# An antibody Fv at the surface of the exodeoxyribonuclease VII small subunit

The target is the exodeoxyribonuclease VII small subunit from unclassified Elusimicrobiota.

Target sequence: MSCNNKDVGEVLVNEKISYSESFEELSKILDSIEGENVEIDSLALKVKRATELIKILRNKLKKTETEIKEIVKEFEEV

Starting Fv, with VH and VL each numbered sequentially: VH: EVKLVESGGDLVKPGGSLKLSCAASGFTFDDYGMSWVRQTPDKRLEWVATISDGGSKIYYPDSVKGRFTISRDNAKNTLYLQMSSLKSEDTAMYYCARNLFPTSHGIDYWGQGTTVTVSS VL: DIELTQSPSSLTVTAGEKVTMSCKSSQSLYNDDSERNYLTWYQQKPGQPPKLLIYWASNRFSGVPDRFTGSGSGRDFTLTISSVQAEDLAVYYCQNDNYYTATFGAGTKLELK

Folding the sequences together gives this model.
């Protein structure tokens, strides 16, 4: 089963950041904003990244909601 | 002011080993992912390694995977690159780099670089 | 692997002229979760390390003059300098900013007459 070895050690290219990774980074950025003296330019960049991560999280949730609705439809046909 | 100062570059023979260091100051080191990027003699840039802010996530291109190890000591504000099984194609200026975001390979600050030469 | 092809390899222009350079990607750099293109531009002046100019294809980094504009999407990206200054003599590199990997273009060298 040579395909399994690739999946374990080499699935790195073109993967997107996961929901949990996005949430972890967002949480760290928010902690960083609260607990530090940051330059105005650094603060602006952190806010832009936080906004991007919020969009990523929202879009991942929308995709999950759509998948759940499709699953519920399949059960309703039974 | 963000400062990144690399050290440890040297002349080594093929198959040899070398450890690079990068001293960071002027920012909260723990908040940032860090990278090594090298510039070969023909001026091409090549990403070498990335480590997340806490050190739990580490990435390498296939060209160095298994030969290079990135690490960090957040208590000392220091980034490291352990290189082994060095090849002539590893000859380059090695830059310490601060990632723009913790989960991104974009770079907002670069050090001055340290030169590694692999030659028989 | 994503390949980035920069063109032209070098440019020679007169100060004050508009300069346009291209970066083409072998795969799309658009992310439908973030709705952003992850392409980064760097400037490397002679004898210096690279410096960040543009991130997310079109966002100027802090301190970058307005004459620098990043544009494009998907696989085709452009860096424009609206009125070249003497201090813009440099090599310009594009980079894909993939979450797990990164590659750089070969660079475009800007020279002034």
């Amino acid at each position: 089963m040579s395909c399994n070895n690739k999946d374990v050690g080499e699935v790195l290219v073109n993967e997107k950041i996961s929901y949990s990774e996005s949430f972890e980074e967002l949480s760290k950025i928010l902690d960083s904003i609260e607990g530090e003296n940051v330059e105005i330019d650094s603060l602006a960049l952190k806010v832009k990244r936080a906004t991007e991560l919020i969009k990523i999280l929202r879009n991942k949730l929308k995709k999950t909601e759509t998948e759940i609705k499709e699953i519920v439809k399949e059960f309703e046909e039974v | 002011e963000v400062k990144l100062v690399e050290s440890g570059g040297d002349l080594v023979k093929p198959g040899g080993s070398l450890k690079l260091s990068c001293a960071a100051s002027g920012f909260t080191f723990d908040d940032y992912g860090m990278s090594w990027v090298r510039q070969t003699p023909d001026k091409r840039l090549e990403w070498v390694a990335t480590i997340s802010d806490g050190g739990s996530k580490i990435y390498y291109p296939d060209s160095v995977k298994g030969r290079f190890t990135i690490s960090r000591d957040n208590a000392k504000n220091t980034l490291y690159l352990q290189m082994s099984s060095l090849k002539s194609e590893d000859t380059a200026m090695y830059y310490c780099a601060r990632n723009l975001f913790p989960t991104s390979h974009g770079i907002d600050y670069w050090g001055q670089g340290t030169t590694v030469t692999v030659s028989s | 692997d994503i390949e980035l092809t920069q063109s032209p390899s070098s440019l020679t222009v007169t100060a004050g002229e508009k300069v346009t350079m291209s970066c083409k990607s072998s795969q799309s750099l658009y992310n439908d979760d973030s709705e952003r293109n992850y392409l980064t531009w760097y400037q490397q002046k002679p004898g210096q390390p690279p410096k960040l100019l543009i991130y997310w294809a079109s966002n100027r980094f802090s301190g970058v003059p307005d004459r620098f504009t990043g544009s494009g999407s998907g696989r085709d990206f452009t860096l424009t300098i609206s009125s070249v200054q003497a201090e813009d003599l440099a090599v310009y590199y594009c980079q894909n900013d993939n979450y797990y990997t990164a590659t750089f273009g070969a660079g475009t060298k800007l020279e002034l007459k």

All structures and changes in binding described here are computed predictions, not laboratory measurements.

## CDR-L1, CDR-H1 and CDR-L3

The first mutant, VH Asp31Asn/VL Ser34Tyr, is expected to weaken the complex greatly. In the starting design, VH Asp31 forms a salt bridge with target Lys46, and VL Ser34 fits against target Glu52 and Ile56. The mutant cannot be placed reliably on the target, so its contacts are unknown. Lost charge and crowding by the tyrosine are both plausible causes.

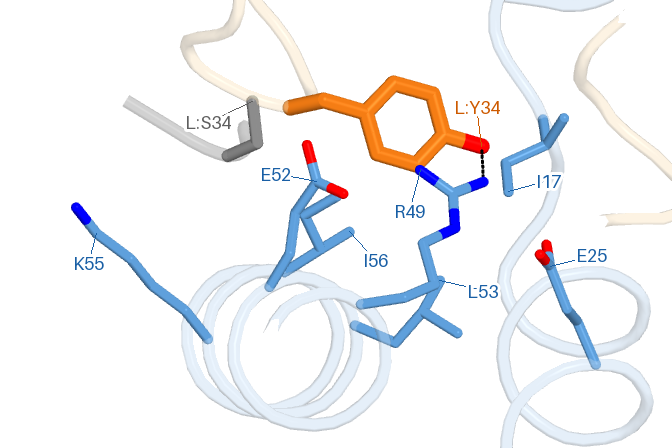
VL Ser34Tyr, with the old side chain in gray, the new one in orange, and target residues including Glu52, Lys55 and Ile56 in blue. Only one of the repeated predictions is pictured each time, with dashes for its possible hydrogen bonds; the description keeps to bonds found in a majority of the models.

As a result of VL Asp33Gly/Tyr100Asn, predicted affinity decreases. VL Asp33 pairs with target Lys60 and Lys63, rests against Ile56 and makes a backbone hydrogen bond with Asn59, while VL Tyr100 lies against target Glu15. No dependable arrangement emerges for this mutant either. Removing an acid from a basic patch probably hurts, though losing the aromatic ring may too.

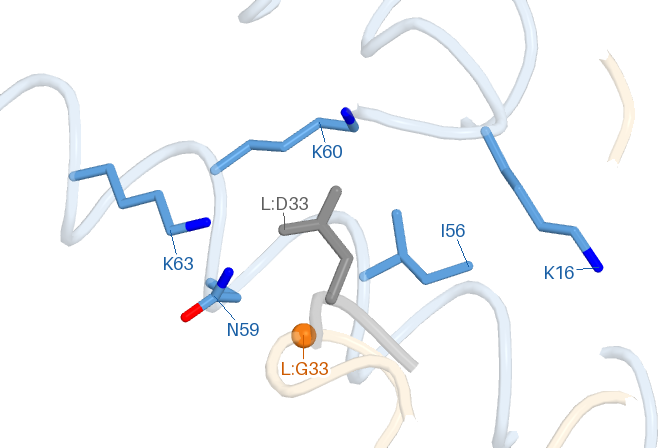
VL Asp33Gly, shown with target Lys16, Ile56, Asn59, Lys60 and Lys63.

With VH Asp30Ser/Gly33Ala included, the binder is predicted to outbind the starting design. Neither CDR-H1 position has a lasting target contact before or after, so the effect appears indirect. The binder shifts, bringing VL Ile2 and Gln27 against target Val13 and letting VL Glu35 hydrogen-bond to target Asn59, while VH Lys57 loses its salt bridge to target Glu24. Both swaps are carried forward.

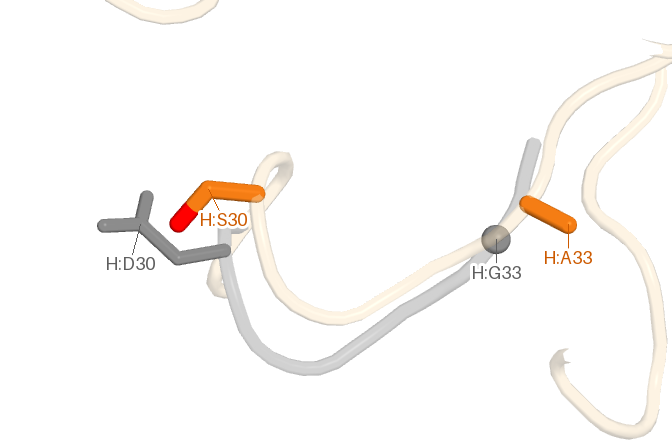
VH Asp30Ser/Gly33Ala, with no target residue near enough to be drawn.

## CDR-H3 and CDR-H2 near target Glu21 and Glu25

If VH Phe101Trp/VL Thr101Ser is introduced, modelled binding is impaired relative to the best design so far. VH Phe101 sits against target Leu45 and Arg49. The larger tryptophan keeps Arg49, adding a backbone hydrogen bond, but trades Leu45 for Val11, Glu25 and Ile29 as the binder shifts. VH Thr103 loses its contact with target Ile17 and its hydrogen bond to Arg49, and VL Ile2 leaves target Val13. VL position 101 engages the target in neither form, making the tryptophan the likelier cause.

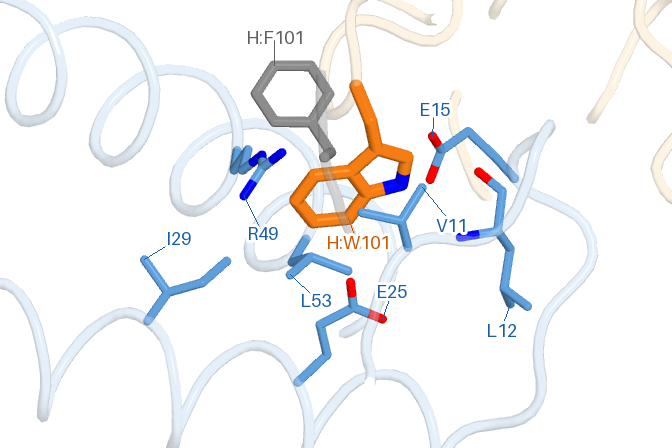
VH Phe101Trp among target residues including Val11, Glu25, Ile29 and Arg49.

VH Pro102Leu is expected to strengthen the complex. Proline simply rests against target Glu25, whereas leucine keeps that contact, reaches Lys28 and adds a backbone hydrogen bond with Glu25. The binder also shifts, setting VL Trp56 against target Arg49. Proline has no amide hydrogen and restricts the backbone, so replacing it plausibly frees the loop to bond with the glutamate. This swap is kept.

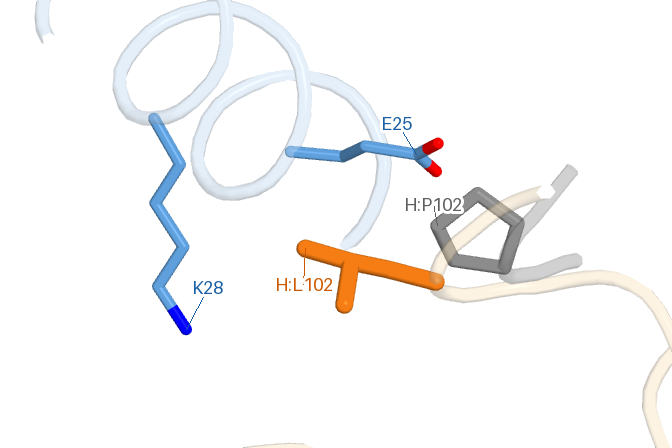
VH Pro102Leu beside target Glu25 and Lys28.

After VH Tyr59His, predicted affinity holds. Neither ring makes a persistent target contact from this CDR-H2 position, which may explain the tolerance. The best design so far retains tyrosine.

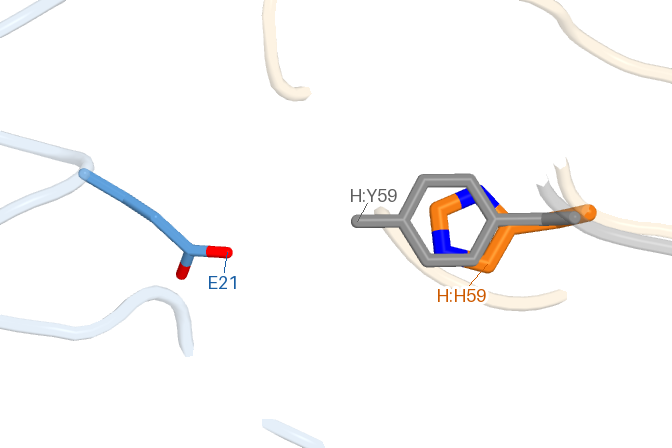
VH Tyr59His, shown with target Glu21.

## The VL loops around target Glu52

With VL Leu29Phe/Tyr38Phe included, the binder is predicted to fall far below the best design so far. VL Tyr38 lies against target Glu52 and hydrogen-bonds to it, but phenylalanine lacks the hydroxyl and only grazes that residue. At VL position 29, a faint contact with target Asn14 disappears. The missing hydroxyl is the more direct explanation, although a bulky ring at position 29 could also disturb CDR-L1.

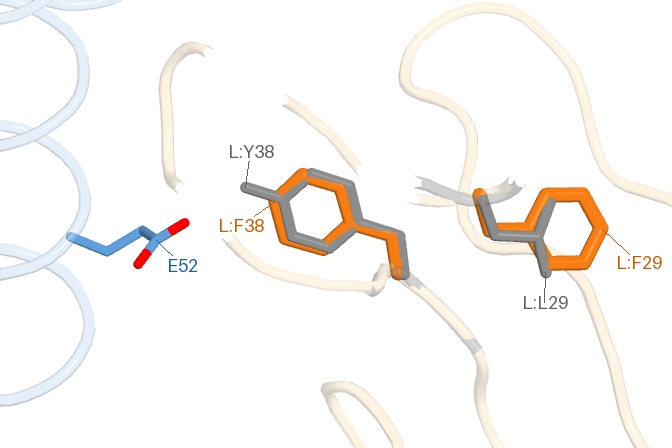
VL Leu29Phe/Tyr38Phe with target Glu52, the old binder superimposed on the new pose.

If VL Arg36His/Asn59Asp is introduced, computed binding improves. VL His36 stays against target Glu52, replacing the arginine's salt bridge with a hydrogen bond. VL Asp59 forms a salt bridge with target Lys48, where asparagine had no regular partner. Nearby, VL Tyr55 gains a hydrogen bond to target Lys48, and VL Trp56 gains one to target Glu52 while leaving Arg49. This polar network plausibly accounts for the gain, but neither swap can be credited alone. Both are carried forward.

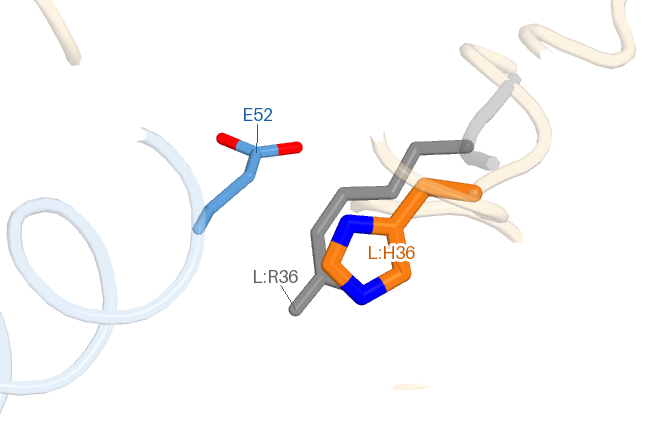
VL Arg36His beside target Glu52.

## The rim at CDR-H1 and CDR-L1

VH Asp31Gln is expected to leave the strength of the complex about unchanged. In the best design so far, VH Asp31 no longer holds its original salt bridge to target Lys46, and glutamine merely brushes target Ser32 and Lys46. Little seems to be lost or gained, and aspartate stays.

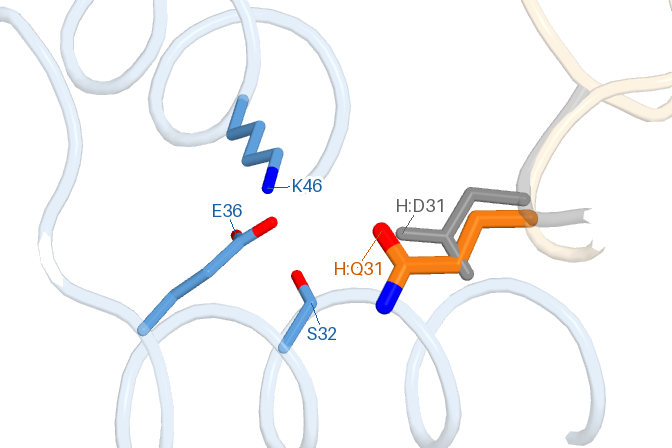
VH Asp31Gln, shown with target Ser32, Glu36 and Lys46.

Following VH Tyr32Arg/VL Leu29Ile, predicted affinity stays about level. VH position 32 has no settled target contact with either side chain, and VL Ile29 gives up leucine's slight touch on target Asn14. Elsewhere, VL Glu35 gains a hydrogen bond to target Asn59 while VL Ile2 parts from target Val13, changes that may offset each other. Neither swap is retained.

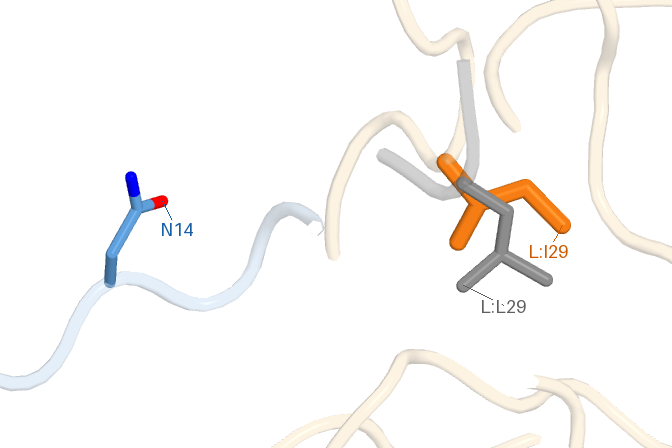
VL Leu29Ile, shown with target Asn14.

## VL residues facing target Lys48 and the Asn14 loop

As long as VL Trp56Pro is included, the binder is predicted to underperform the best design so far. The tryptophan lies across target Lys48 and Glu52 and hydrogen-bonds to the latter, while proline scarcely reaches Lys48. Hydrogen bonds from VL His36 to target Glu52 and from VH Leu102 to target Glu25 also vanish, as does the contact of VL Ser34 with target Glu52. New contacts by VL Glu35 and Asp59 apparently cannot compensate.

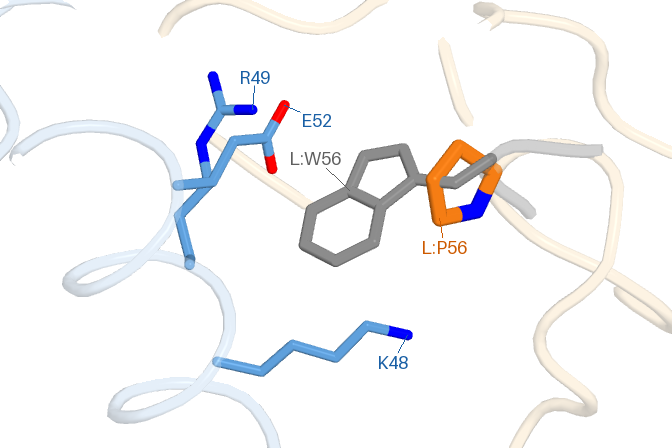
VL Trp56Pro with target Lys48, Arg49 and Glu52.

If VL Asn31Gln/Trp56Phe is introduced, modelled binding is severely impaired. VL Asn31 only skims target Lys16, whereas glutamine settles against it and hydrogen-bonds to the backbone of target Asn14. VL Phe56 still meets target Glu52 but cannot hydrogen-bond to it, and it loses Lys48. VL His36 and Tyr55 also lose their hydrogen bonds to target Glu52 and Lys48, respectively. Together with the proline mutant, this suggests that the indole supports the surrounding network, though the glutamine may share responsibility.

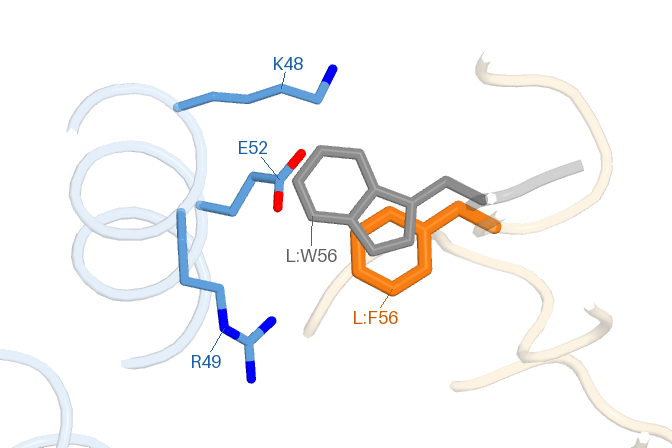
VL Trp56Phe with target Lys48, Arg49 and Glu52.

VL Ser28Tyr/Leu29Met is expected to make little difference to binding. VL Ser28 has a backbone hydrogen bond with target Asn14, which VL Leu29 also touches lightly, and neither replacement maintains a target contact. These peripheral interactions therefore seem dispensable. The mutant is not carried forward.

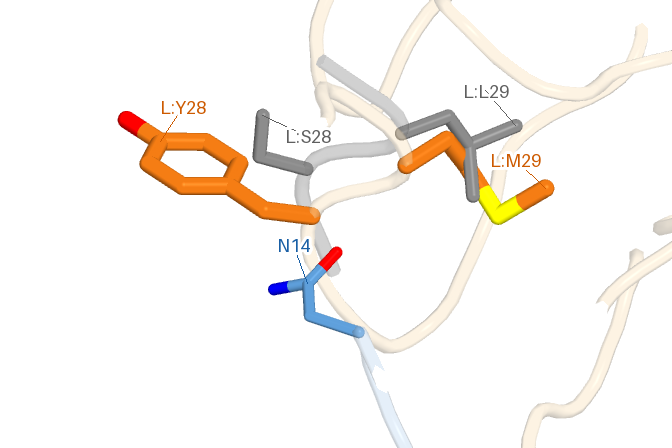
VL Ser28Tyr/Leu29Met, shown with target Asn14.

As a result of VL Tyr55Pro/Tyr100Trp, predicted affinity drops sharply. The framework residue VL Tyr55 leans on target Leu45 and hydrogen-bonds to Lys48, and proline does neither. VL Trp100 preserves tyrosine's contact with target Glu15. The contacts thus point toward the proline, which might also distort the backbone leading into CDR-L2, but its effect is not isolated.

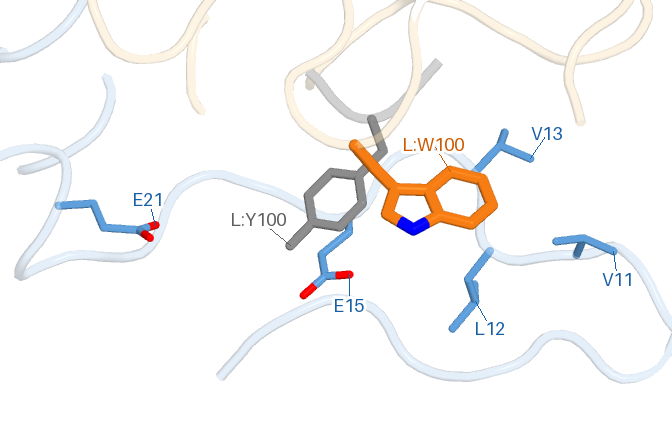
VL Tyr100Trp among target residues including Val13, Glu15 and Glu21.

## CDR-H3 and CDR-L1 against the target helices

With VH Leu102Pro/VL His36Arg included, the binder is predicted to trail the best design so far. Both swaps restore starting residues. VH Pro102 still touches target Glu25 but lacks the backbone hydrogen bond. VL Arg36 recovers its salt bridge to target Glu52, while the hydrogen bonds from VL His36 and Trp56 to that residue disappear. Given the earlier single swap at VH position 102, proline probably contributes to the decline, and whether histidine itself beats arginine remains open.

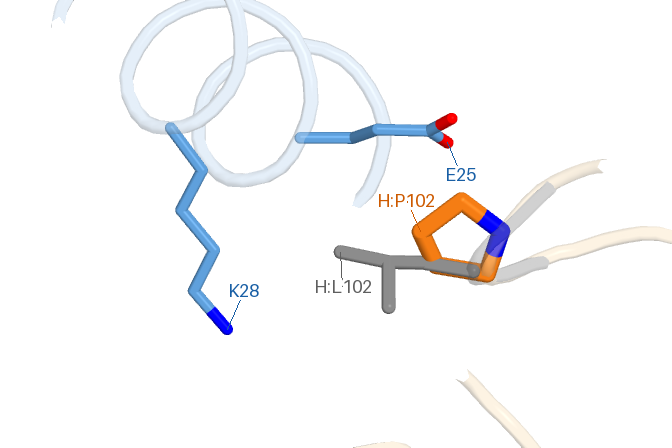
VH Leu102Pro beside target Glu25 and Lys28.

If VL Ser34Trp is introduced, computed binding becomes far weaker. Serine fits against target Glu52 and Ile56, and tryptophan touches these and Lys55 as well. Despite some added packing elsewhere, VL His36 loses its hydrogen bond to target Glu52 and VH Leu100 leaves target Leu45. A large ring here probably pushes other contacts out of place, which would also fit the earlier mutant carrying tyrosine at this position.

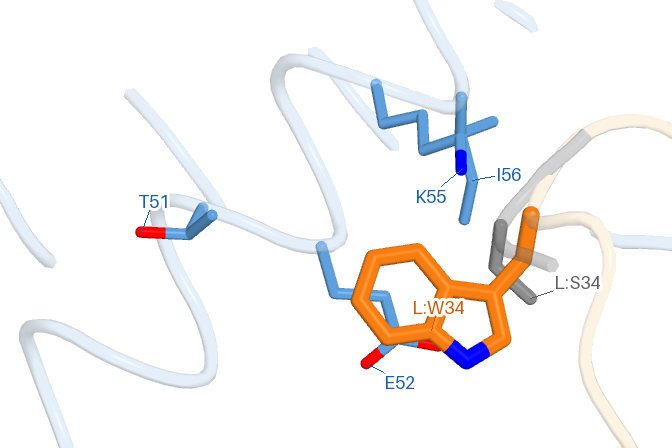
VL Ser34Trp with target Thr51, Glu52, Lys55 and Ile56.

## The interface as a whole

The best design overall carries VH Asp30Ser/Gly33Ala/Pro102Leu and VL Arg36His/Asn59Asp. It is predicted to bind far better than the starting design, with moderate confidence in the modelled interface.

Final sequences: VH: EVKLVESGGDLVKPGGSLKLSCAASGFTFSDYAMSWVRQTPDKRLEWVATISDGGSKIYYPDSVKGRFTISRDNAKNTLYLQMSSLKSEDTAMYYCARNLFLTSHGIDYWGQGTTVTVSS VL: DIELTQSPSSLTVTAGEKVTMSCKSSQSLYNDDSEHNYLTWYQQKPGQPPKLLIYWASDRFSGVPDRFTGSGSGRDFTLTISSVQAEDLAVYYCQNDNYYTATFGAGTKLELK

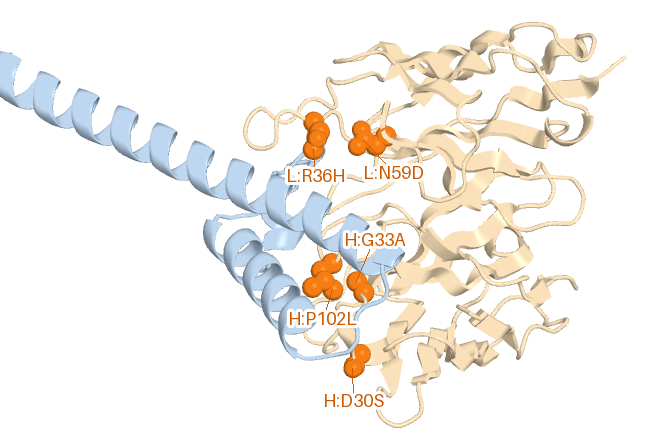
The final complex, with the target in pale blue, the binder in pale orange, and side chains that differ from the start as orange spheres.

The predictions favor a binder that meets the target's charged helices with both packing and hydrogen bonds. Target Glu52 is central, surrounded by rings that can donate a hydrogen bond: VL His36, Tyr38 and Trp56. Target Lys48 is matched by the hydroxyl-bearing VL Tyr55 and an acid at VL position 59. In CDR-L1, the acidic VL Asp32, Asp33 and Glu35 complement target Lys16, Lys55, Lys60 and Lys63, beside a small serine at VL position 34.

In CDR-H3, the favored design sets hydrophobic VH Leu100 and Phe101 against target Leu45. Target Glu25 receives a backbone hydrogen bond from VH Leu102, the only improvement traced to a single swap, and also bonds with VH Thr103. VH Ser30 and Ala33 appear to help indirectly, as a pair, while the tested swaps at VH positions 32 and 59 and VL position 28 come with little change.

The predictions argue against large rings at VL position 34 and proline at VH position 102 or VL position 56. With less certainty, because the swaps come in pairs, they also discourage enlarging VH Phe101 or removing the acid of VL Asp33, the hydroxyl of VL Tyr38 or the ring of VL Tyr55. Above all, they favor side chains that leave the hydrogen bonds around target Glu52, Lys48 and Glu25 intact.